Substitutions in a nanobody designed against Alba

The target is the DNA/RNA-binding protein Alba: MSTEARDTIFIGKKPLMAYVTSTLIQLANIPSVNIKARGLSIGRAVDVAQIIARKTENAGYSIGEIKIGSESLESQDGRTRNVSTIEIEVKRNQA

The starting binder is a 119-residue nanobody: EVQLVESGGGLVQPGGSLTLSCAASGSISNALVLAWYRQAPGKKRELVAGIFRDDYTDYMDSVKGRFTISRDNAKNSVYLQMNSLRAEDTAVYYCAAVLSVRRRLFVYWGQGTLVTVSS

A model of the two together, with the target as the first chain:
């Protein structure tokens, strides 16, 4: 039914399996989902994507496009710093 | 199609216990994940506990040590044992199953069972 994000899951501090379960539910409704994270959460996003790919390999899903990037953030001291980002697509394979 | 029906909800005092049951109309032994979600009034539905095909379980932090998810494949049933209940556990609890059929995932939801924790 209603979701937090339709085609995007932002990785935060919840247990990884909460993100895995949410993504599996979304993949039942849409053919692809993007898993996004920044900074120290990037490794967690990779872990979530890999767990999903393993659990869905017999159901015809795989890792699709992976994008890395950077965002500019202003810190409390007024300085601008860059934070790394990742987007990982998990998608239903074509028949 | 699989139908899920929850039962076992009710009114309970803080510190009390309840067991929720979820009966499936078909086999759930190969479900990728079986889960309990809850939704309190005015809040988003949130994962409470999940059990995967390999029997790995996980819980939201606020229920760890108090709630236990389990399943009985022979009875096509999923359970949530809830102990040391608190007022913030008040919600409608939903059972969910994610199954794979012919290279597609399907999610099935029950209609929910209400748990009210109050003095």
């Amino acid at each position: 039914m209603s979701t937090e994000a339709r085609d995007t899951i932002f990785i935060g501090k919840k247990p990884l399996m909460a993100y895995v379960t949410s993504t599996l539910i979304q993949l039942a409704n849409i053919p692809s989902v993007n898993i996004k994270a920044r900074g120290l959460s990037i490794g967690r996003a990779v872990d979530v994507a890999q767990i999903i790919a393993r659990k869905t390999e017999n159901a015809g899903y795989s890792i699709g496009e992976i994008k890395i990037g950077s965002e500019s953030l202003e810190s409390q001291d007024g300085r601008t710093r860059n934070v790394s980002t990742i987007e990982i697509e998990v998608k239903r394979n074509q028949a | 199609e699989v139908q899920l029906v929850e039962s076992g909800g009710g009114l309970v005092q803080p510190g009390g216990s309840l067991t929720l049951s979820c009966a499936a109309s078909g086999s759930i032994s190969n479900a990728l994940v079986l889960a309990w979600y809850r939704q309190a009034p005015g809040k988003k539905r949130e994962l409470v506990a999940g059990i995967f095909r390999d029997d790995y379980t996980d819980y939201m932090d606020s229920v760890k040590g108090r709630f236990t998810i389990s399943r009985d494949n022979a009875k096509n049933s999923v359970y949530l044992q809830m102990n040391s209940l608190r007022a913030e556990d008040t919600a409608v609890y939903y059972c969910a199953a994610v199954l794979s059929v012919r290279r597609r995932l399907f999610v099935y939801w029950g209609q929910g069972t209400l748990v009210t924790v109050s003095s």

The site is largely helical, with a mostly nonpolar stretch from Alba M17 to A28, joined by Alba K55, A59, Y61 and R92. The nanobody meets it with its three binding loops (CDR1, CDR2 and CDR3) and framework residues Y37, L47 and W109.

Numbering is sequential along each chain and follows no antibody scheme. Target residues are labelled Alba, and all others belong to the nanobody. Each variant is made from, and compared with, the parent sequence, meaning the best design so far. All structures and binding changes here are computed predictions rather than experimental observations.

1. L32D+F52D+V98D has a strongly negative predicted effect. In the parent, F52 of CDR2 lies against Alba M17, V20 and K55, V98 meets Alba I25, and L32 grazes Alba K55 and T56. The variant cannot be placed reliably on the target. Burying carboxylates against nonpolar surface is probably costly, but no single substitution can be blamed.

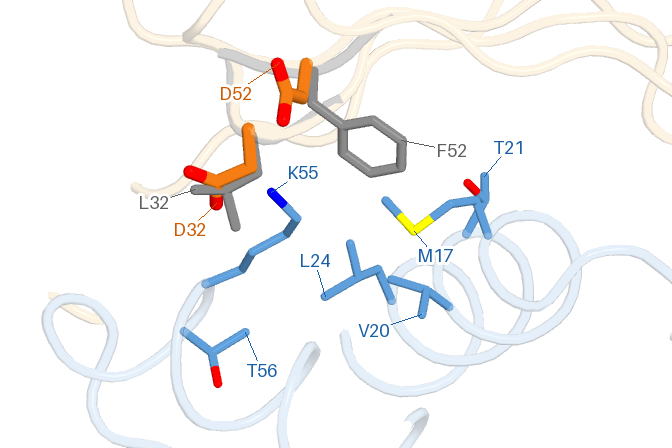
F52D and L32D are laid onto the parent's pose near Alba M17, V20 and K55, with old side chains gray, new ones orange and target residues blue. Only one of the repeated predictions is pictured each time, with dashes for its possible hydrogen bonds; the text follows the consensus of the predictions, so the two can differ.

2. F106L leaves predicted binding about the same. Either side chain at this CDR3 position only brushes Alba A28, suggesting that the ring contributes little.

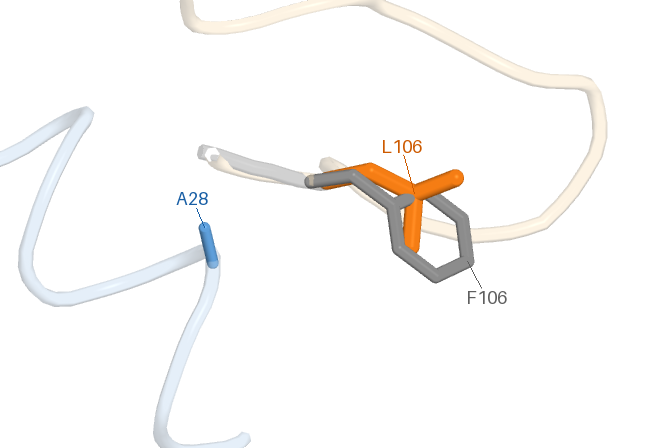
F106L is shown beside Alba A28.

3. V33H+F52S+L105I is predicted to bind far worse. The parent rests V33 on Alba T21, F52 on the patch around Alba M17, and L105 on Alba L27, A28 and Y61. No dependable complex emerges for the variant. Making two nonpolar contact residues polar may be responsible, though the three effects are not separated here.

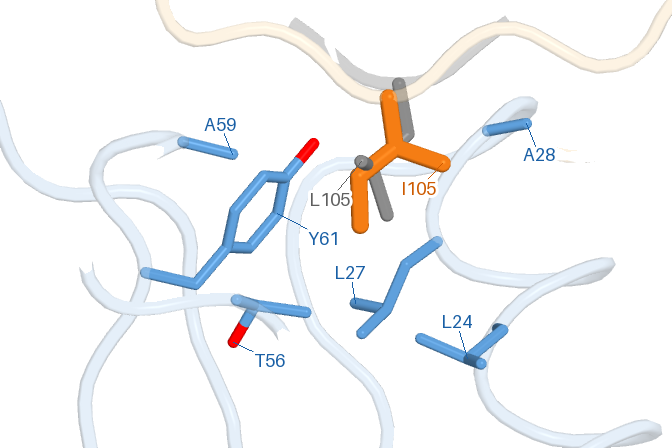
The L105I substitution appears with Alba L27, A28 and Y61.

4. With L105M, the modelled interface deteriorates. Methionine keeps this CDR3 residue's contacts with Alba L27, A28 and Y61 and adds Alba L24 and T56, so lost contact is not the explanation. A flexible, unbranched chain may cost more to hold in place than leucine.

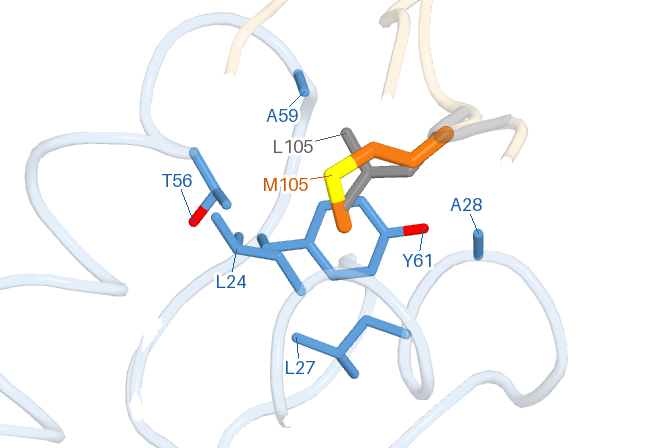
L105M is shown among Alba L24, L27, A28, T56 and Y61.

5. L105I alone has a neutral predicted effect. Isoleucine retains Alba A28 and Y61 while losing Alba L27, so another compact, branched side chain seems acceptable. This points to V33H, F52S or both as the likely problem in variant 3.

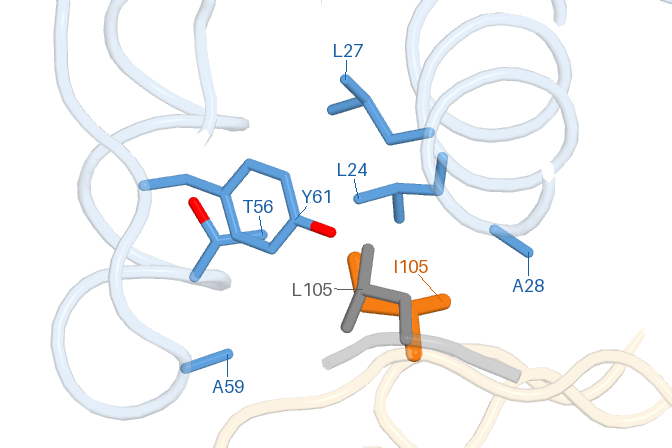
L105I is shown near Alba L27, A28 and Y61.

6. S100M+R103K+R104H, all in CDR3, makes little predicted difference. M100 settles against Alba A59 and Y61, while K103 loosens from Alba A59 and H104 loses the arginine's contact with the like-charged Alba R92. Gains and losses may cancel.

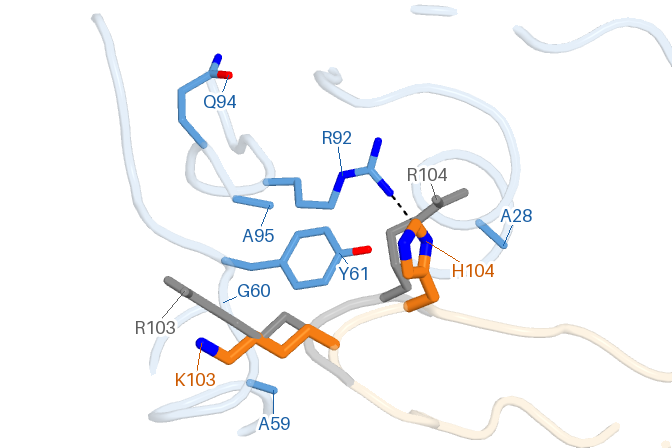
R103K and R104H appear with Alba A59, Y61 and R92.

7. Y59W is predicted to bind much like the parent. Both rings at this CDR2 position merely skim Alba P15, and a new contact between neighbouring M60 and Alba K14 brings no evident benefit.

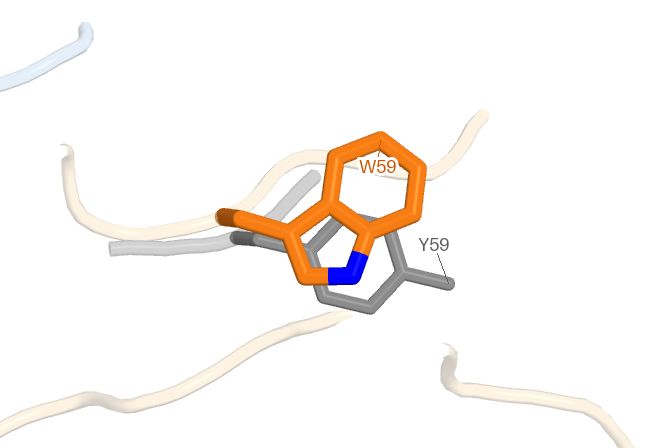
Y59W is shown with no target residue close enough to draw.

8. For Y56N+S100K+R103L, the predicted effect is neutral. Position 56 loses Alba M17, and contact with Alba A59 largely passes from position 103 to K100. Elsewhere, L32 gains Alba L24 and D58 gains Alba P15, perhaps offsetting the losses.

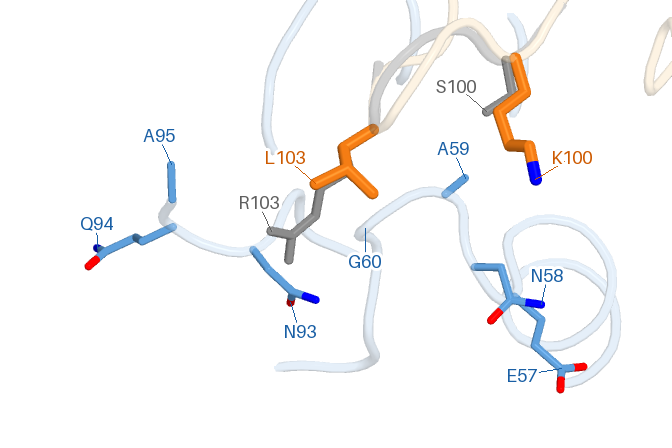
R103L and S100K appear near Alba N58, A59 and G60.

9. D54W neither improves nor worsens the modelled interface. The CDR2 aspartate hardly reaches Alba K55, whereas tryptophan lies against Alba I51 and K55. However, Y37 loses Alba I25, so added contact in one place may be paid for in another.

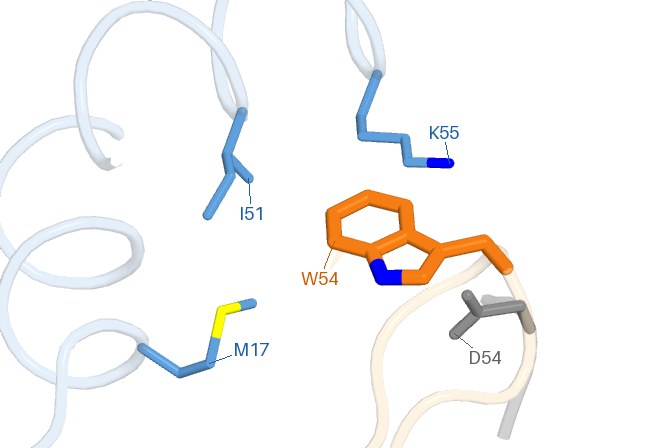
D54W is shown with Alba M17, I51 and K55.

10. L32I+L34M+D55G leaves predicted binding essentially unchanged. I32 in CDR1 meets Alba K55 more fully than leucine does, while positions 34 and 55 make no lasting target contact before or after.

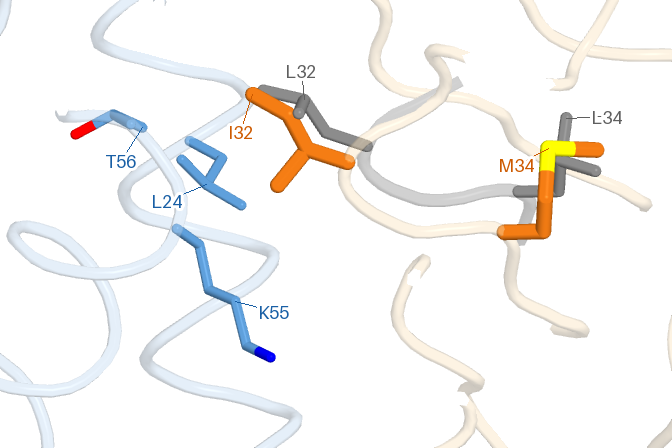
L32I and L34M appear with Alba L24, K55 and T56.

11. The predicted effect of R104W is negative. Tryptophan keeps the contact with Alba R92 and removes a pairing of positive charges, which would ordinarily seem helpful. The contacts do not explain this result.

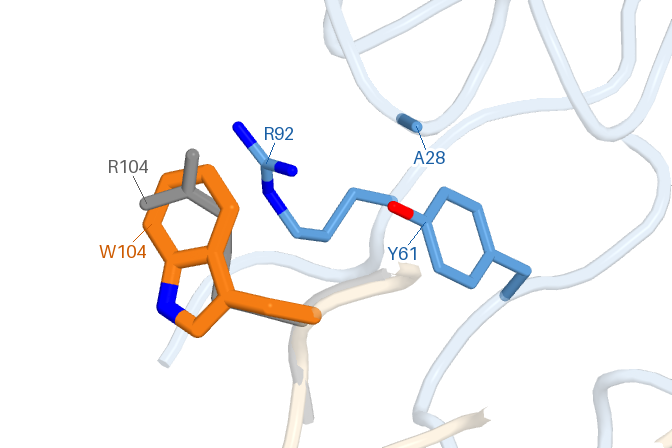
R104W is shown near Alba A28, Y61 and R92.

12. V98T is predicted to bind about as well as the parent. Threonine, similar in shape but more polar, trades this CDR3 position's contact with Alba I25 for a glancing one with Alba L24. A new hydrogen bond from Y37 to Alba T21 may help compensate.

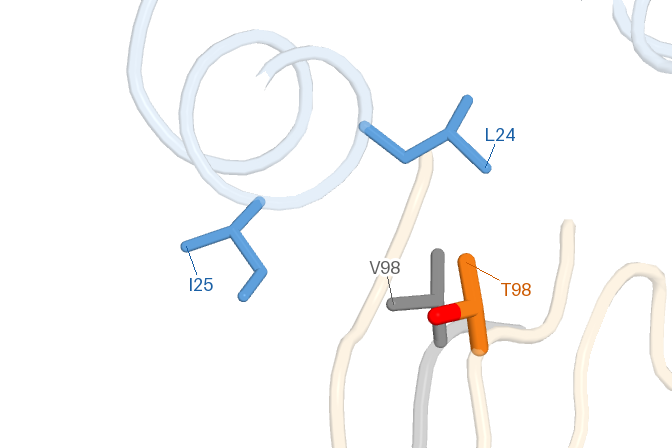
V98T is shown beside Alba L24 and I25.

13. F52N makes the modelled interface deteriorate. Phenylalanine covers Alba M17, V20 and K55, whereas asparagine only grazes Alba M17 and K55. Y37 and V107 also lose contacts. Together with variants 1 and 3, this suggests that small polar groups cannot replace the ring's broad nonpolar face.

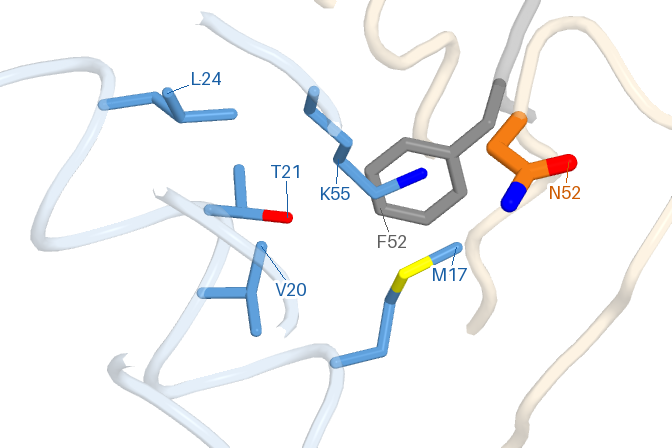
F52N appears among Alba M17, V20 and K55.

14. Y56V is predicted to bind better, and the variant becomes the parent sequence. This CDR2 residue now has less contact with Alba M17, but L32 and V33 gain Alba L24, and D58 gains Alba P15. Removing the bulky ring may let the loops settle more closely. Variant 8 also removes it, amid other substitutions and without benefit, so valine's nonpolar character may matter too.

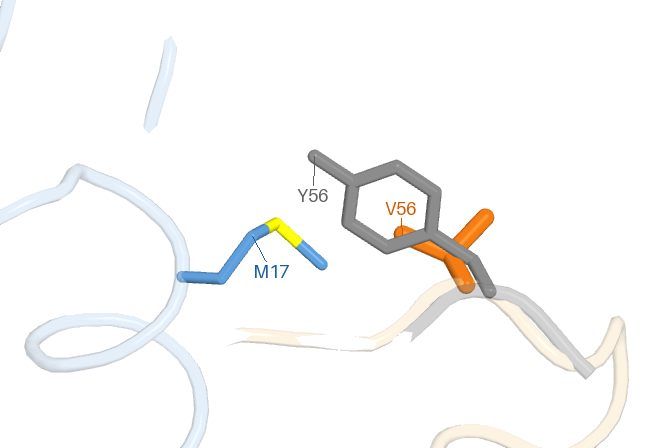
Y56V is shown beside Alba M17.

15. S100G has no appreciable predicted effect on the new parent. Serine and glycine both sit at the fringe of Alba A59, so the hydroxyl appears dispensable.

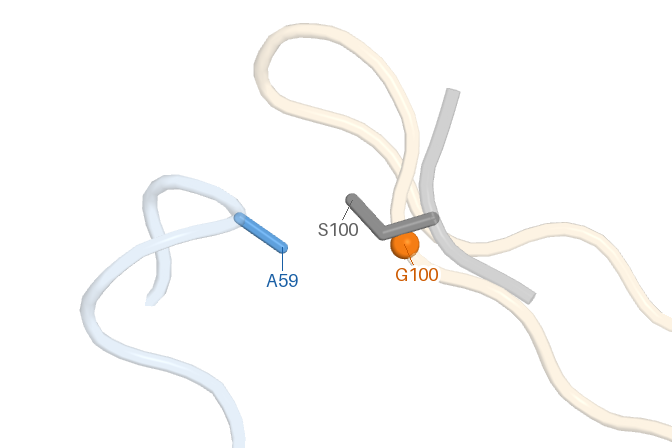
S100G is shown beside Alba A59.

16. I28T+A31P+D58F has a positive predicted effect, and all three substitutions join the parent sequence. D58 in CDR2 contacts Alba P15 and M17 and hydrogen-bonds to the backbone of Alba A18; F58 instead spreads over Alba M17, A18 and T21. F52, V56 and M60 gain contacts, while L32 and V33 lose Alba L24. A ring plausibly suits this largely nonpolar helix face better than a carboxylate. Still, D58F is not tested alone, and T28 and P31 could reshape CDR1 without steadily touching the target.

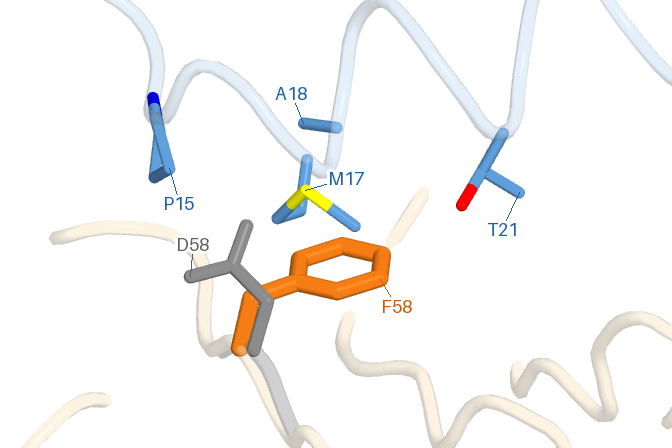
D58F appears with Alba P15, M17, A18 and T21.

17. With L32I+D55G+F106R, predicted binding holds steady. I32 again meets Alba K55, G55 stays off the target, and R106, like phenylalanine, scarcely reaches Alba A28. F52 loses Alba T21, possibly balancing the gain.

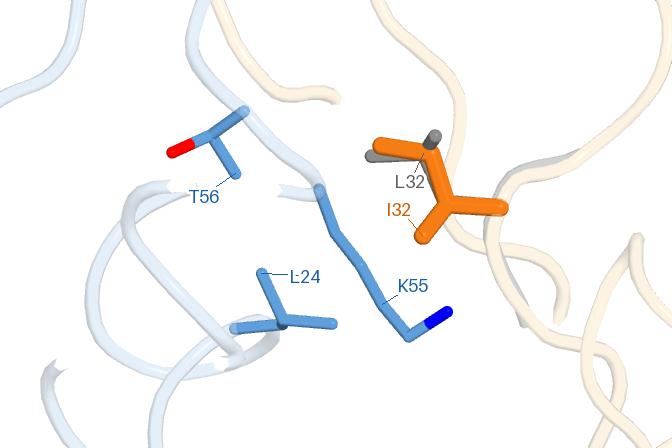
L32I is shown near Alba L24, K55 and T56.

18. L105W is predicted to bind worse. In this parent, leucine fits against Alba A28, T56 and Y61, and its backbone hydrogen-bonds to Alba Y61. Tryptophan contacts Alba A59 and Y61 without that bond, and R104 loses its packing against Alba R92. The indole is probably too large for the space leucine occupies.

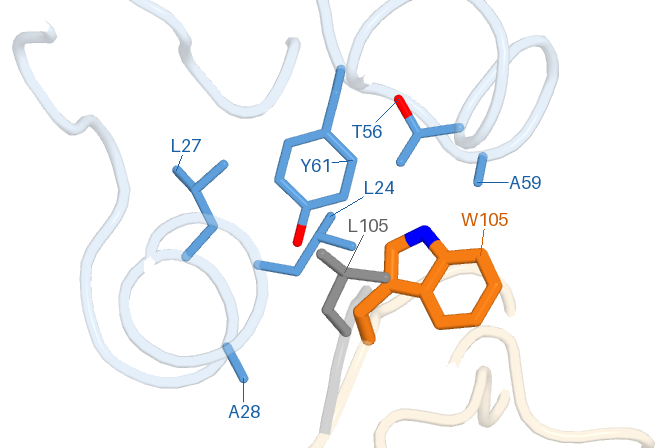
L105W appears among Alba A28, T56, A59 and Y61.

The best design is variant 16, which carries I28T+A31P+Y56V+D58F. It is predicted to bind far better than the start, and its interface is modelled with confidence.

Its sequence is: EVQLVESGGGLVQPGGSLTLSCAASGSTSNPLVLAWYRQAPGKKRELVAGIFRDDVTFYMDSVKGRFTISRDNAKNSVYLQMNSLRAEDTAVYYCAAVLSVRRRLFVYWGQGTLVTVSS

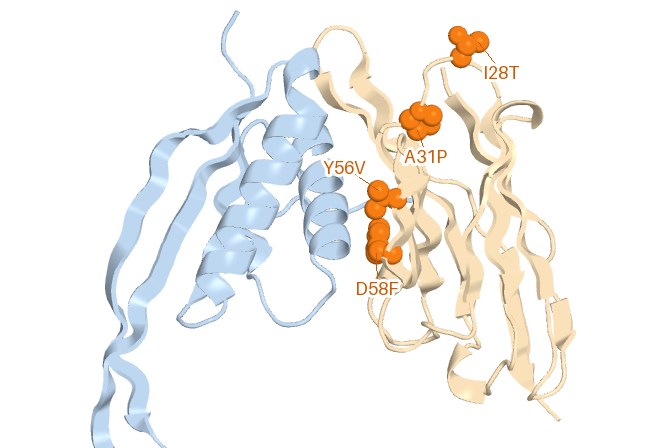
The final complex shows Alba in pale blue and the nanobody in pale orange, with side chains that differ from the start as orange spheres.

Against Alba, the predictions favor nonpolar side chains of fitting size along the helical surface. F52, F58 and L47 together cover Alba M17, A18, V20 and T21, helped by V33, while Y37, V107 and W109 gather around Alba I25. In CDR2, the favored pattern is a ring at 52, the smaller valine at 56 and probably a second ring at 58, with D54 forming a salt bridge to Alba K55. In CDR3, position 105 suits a compact, branched side chain, leucine or isoleucine, against Alba A28 and Y61.

The predictions disfavor small polar residues at 52, several polar replacements across the nonpolar contacts at once, methionine or tryptophan at 105, and tryptophan at 104. Peripheral positions such as 59, 100 and 106 tolerate the substitutions tried but offer no predicted gain.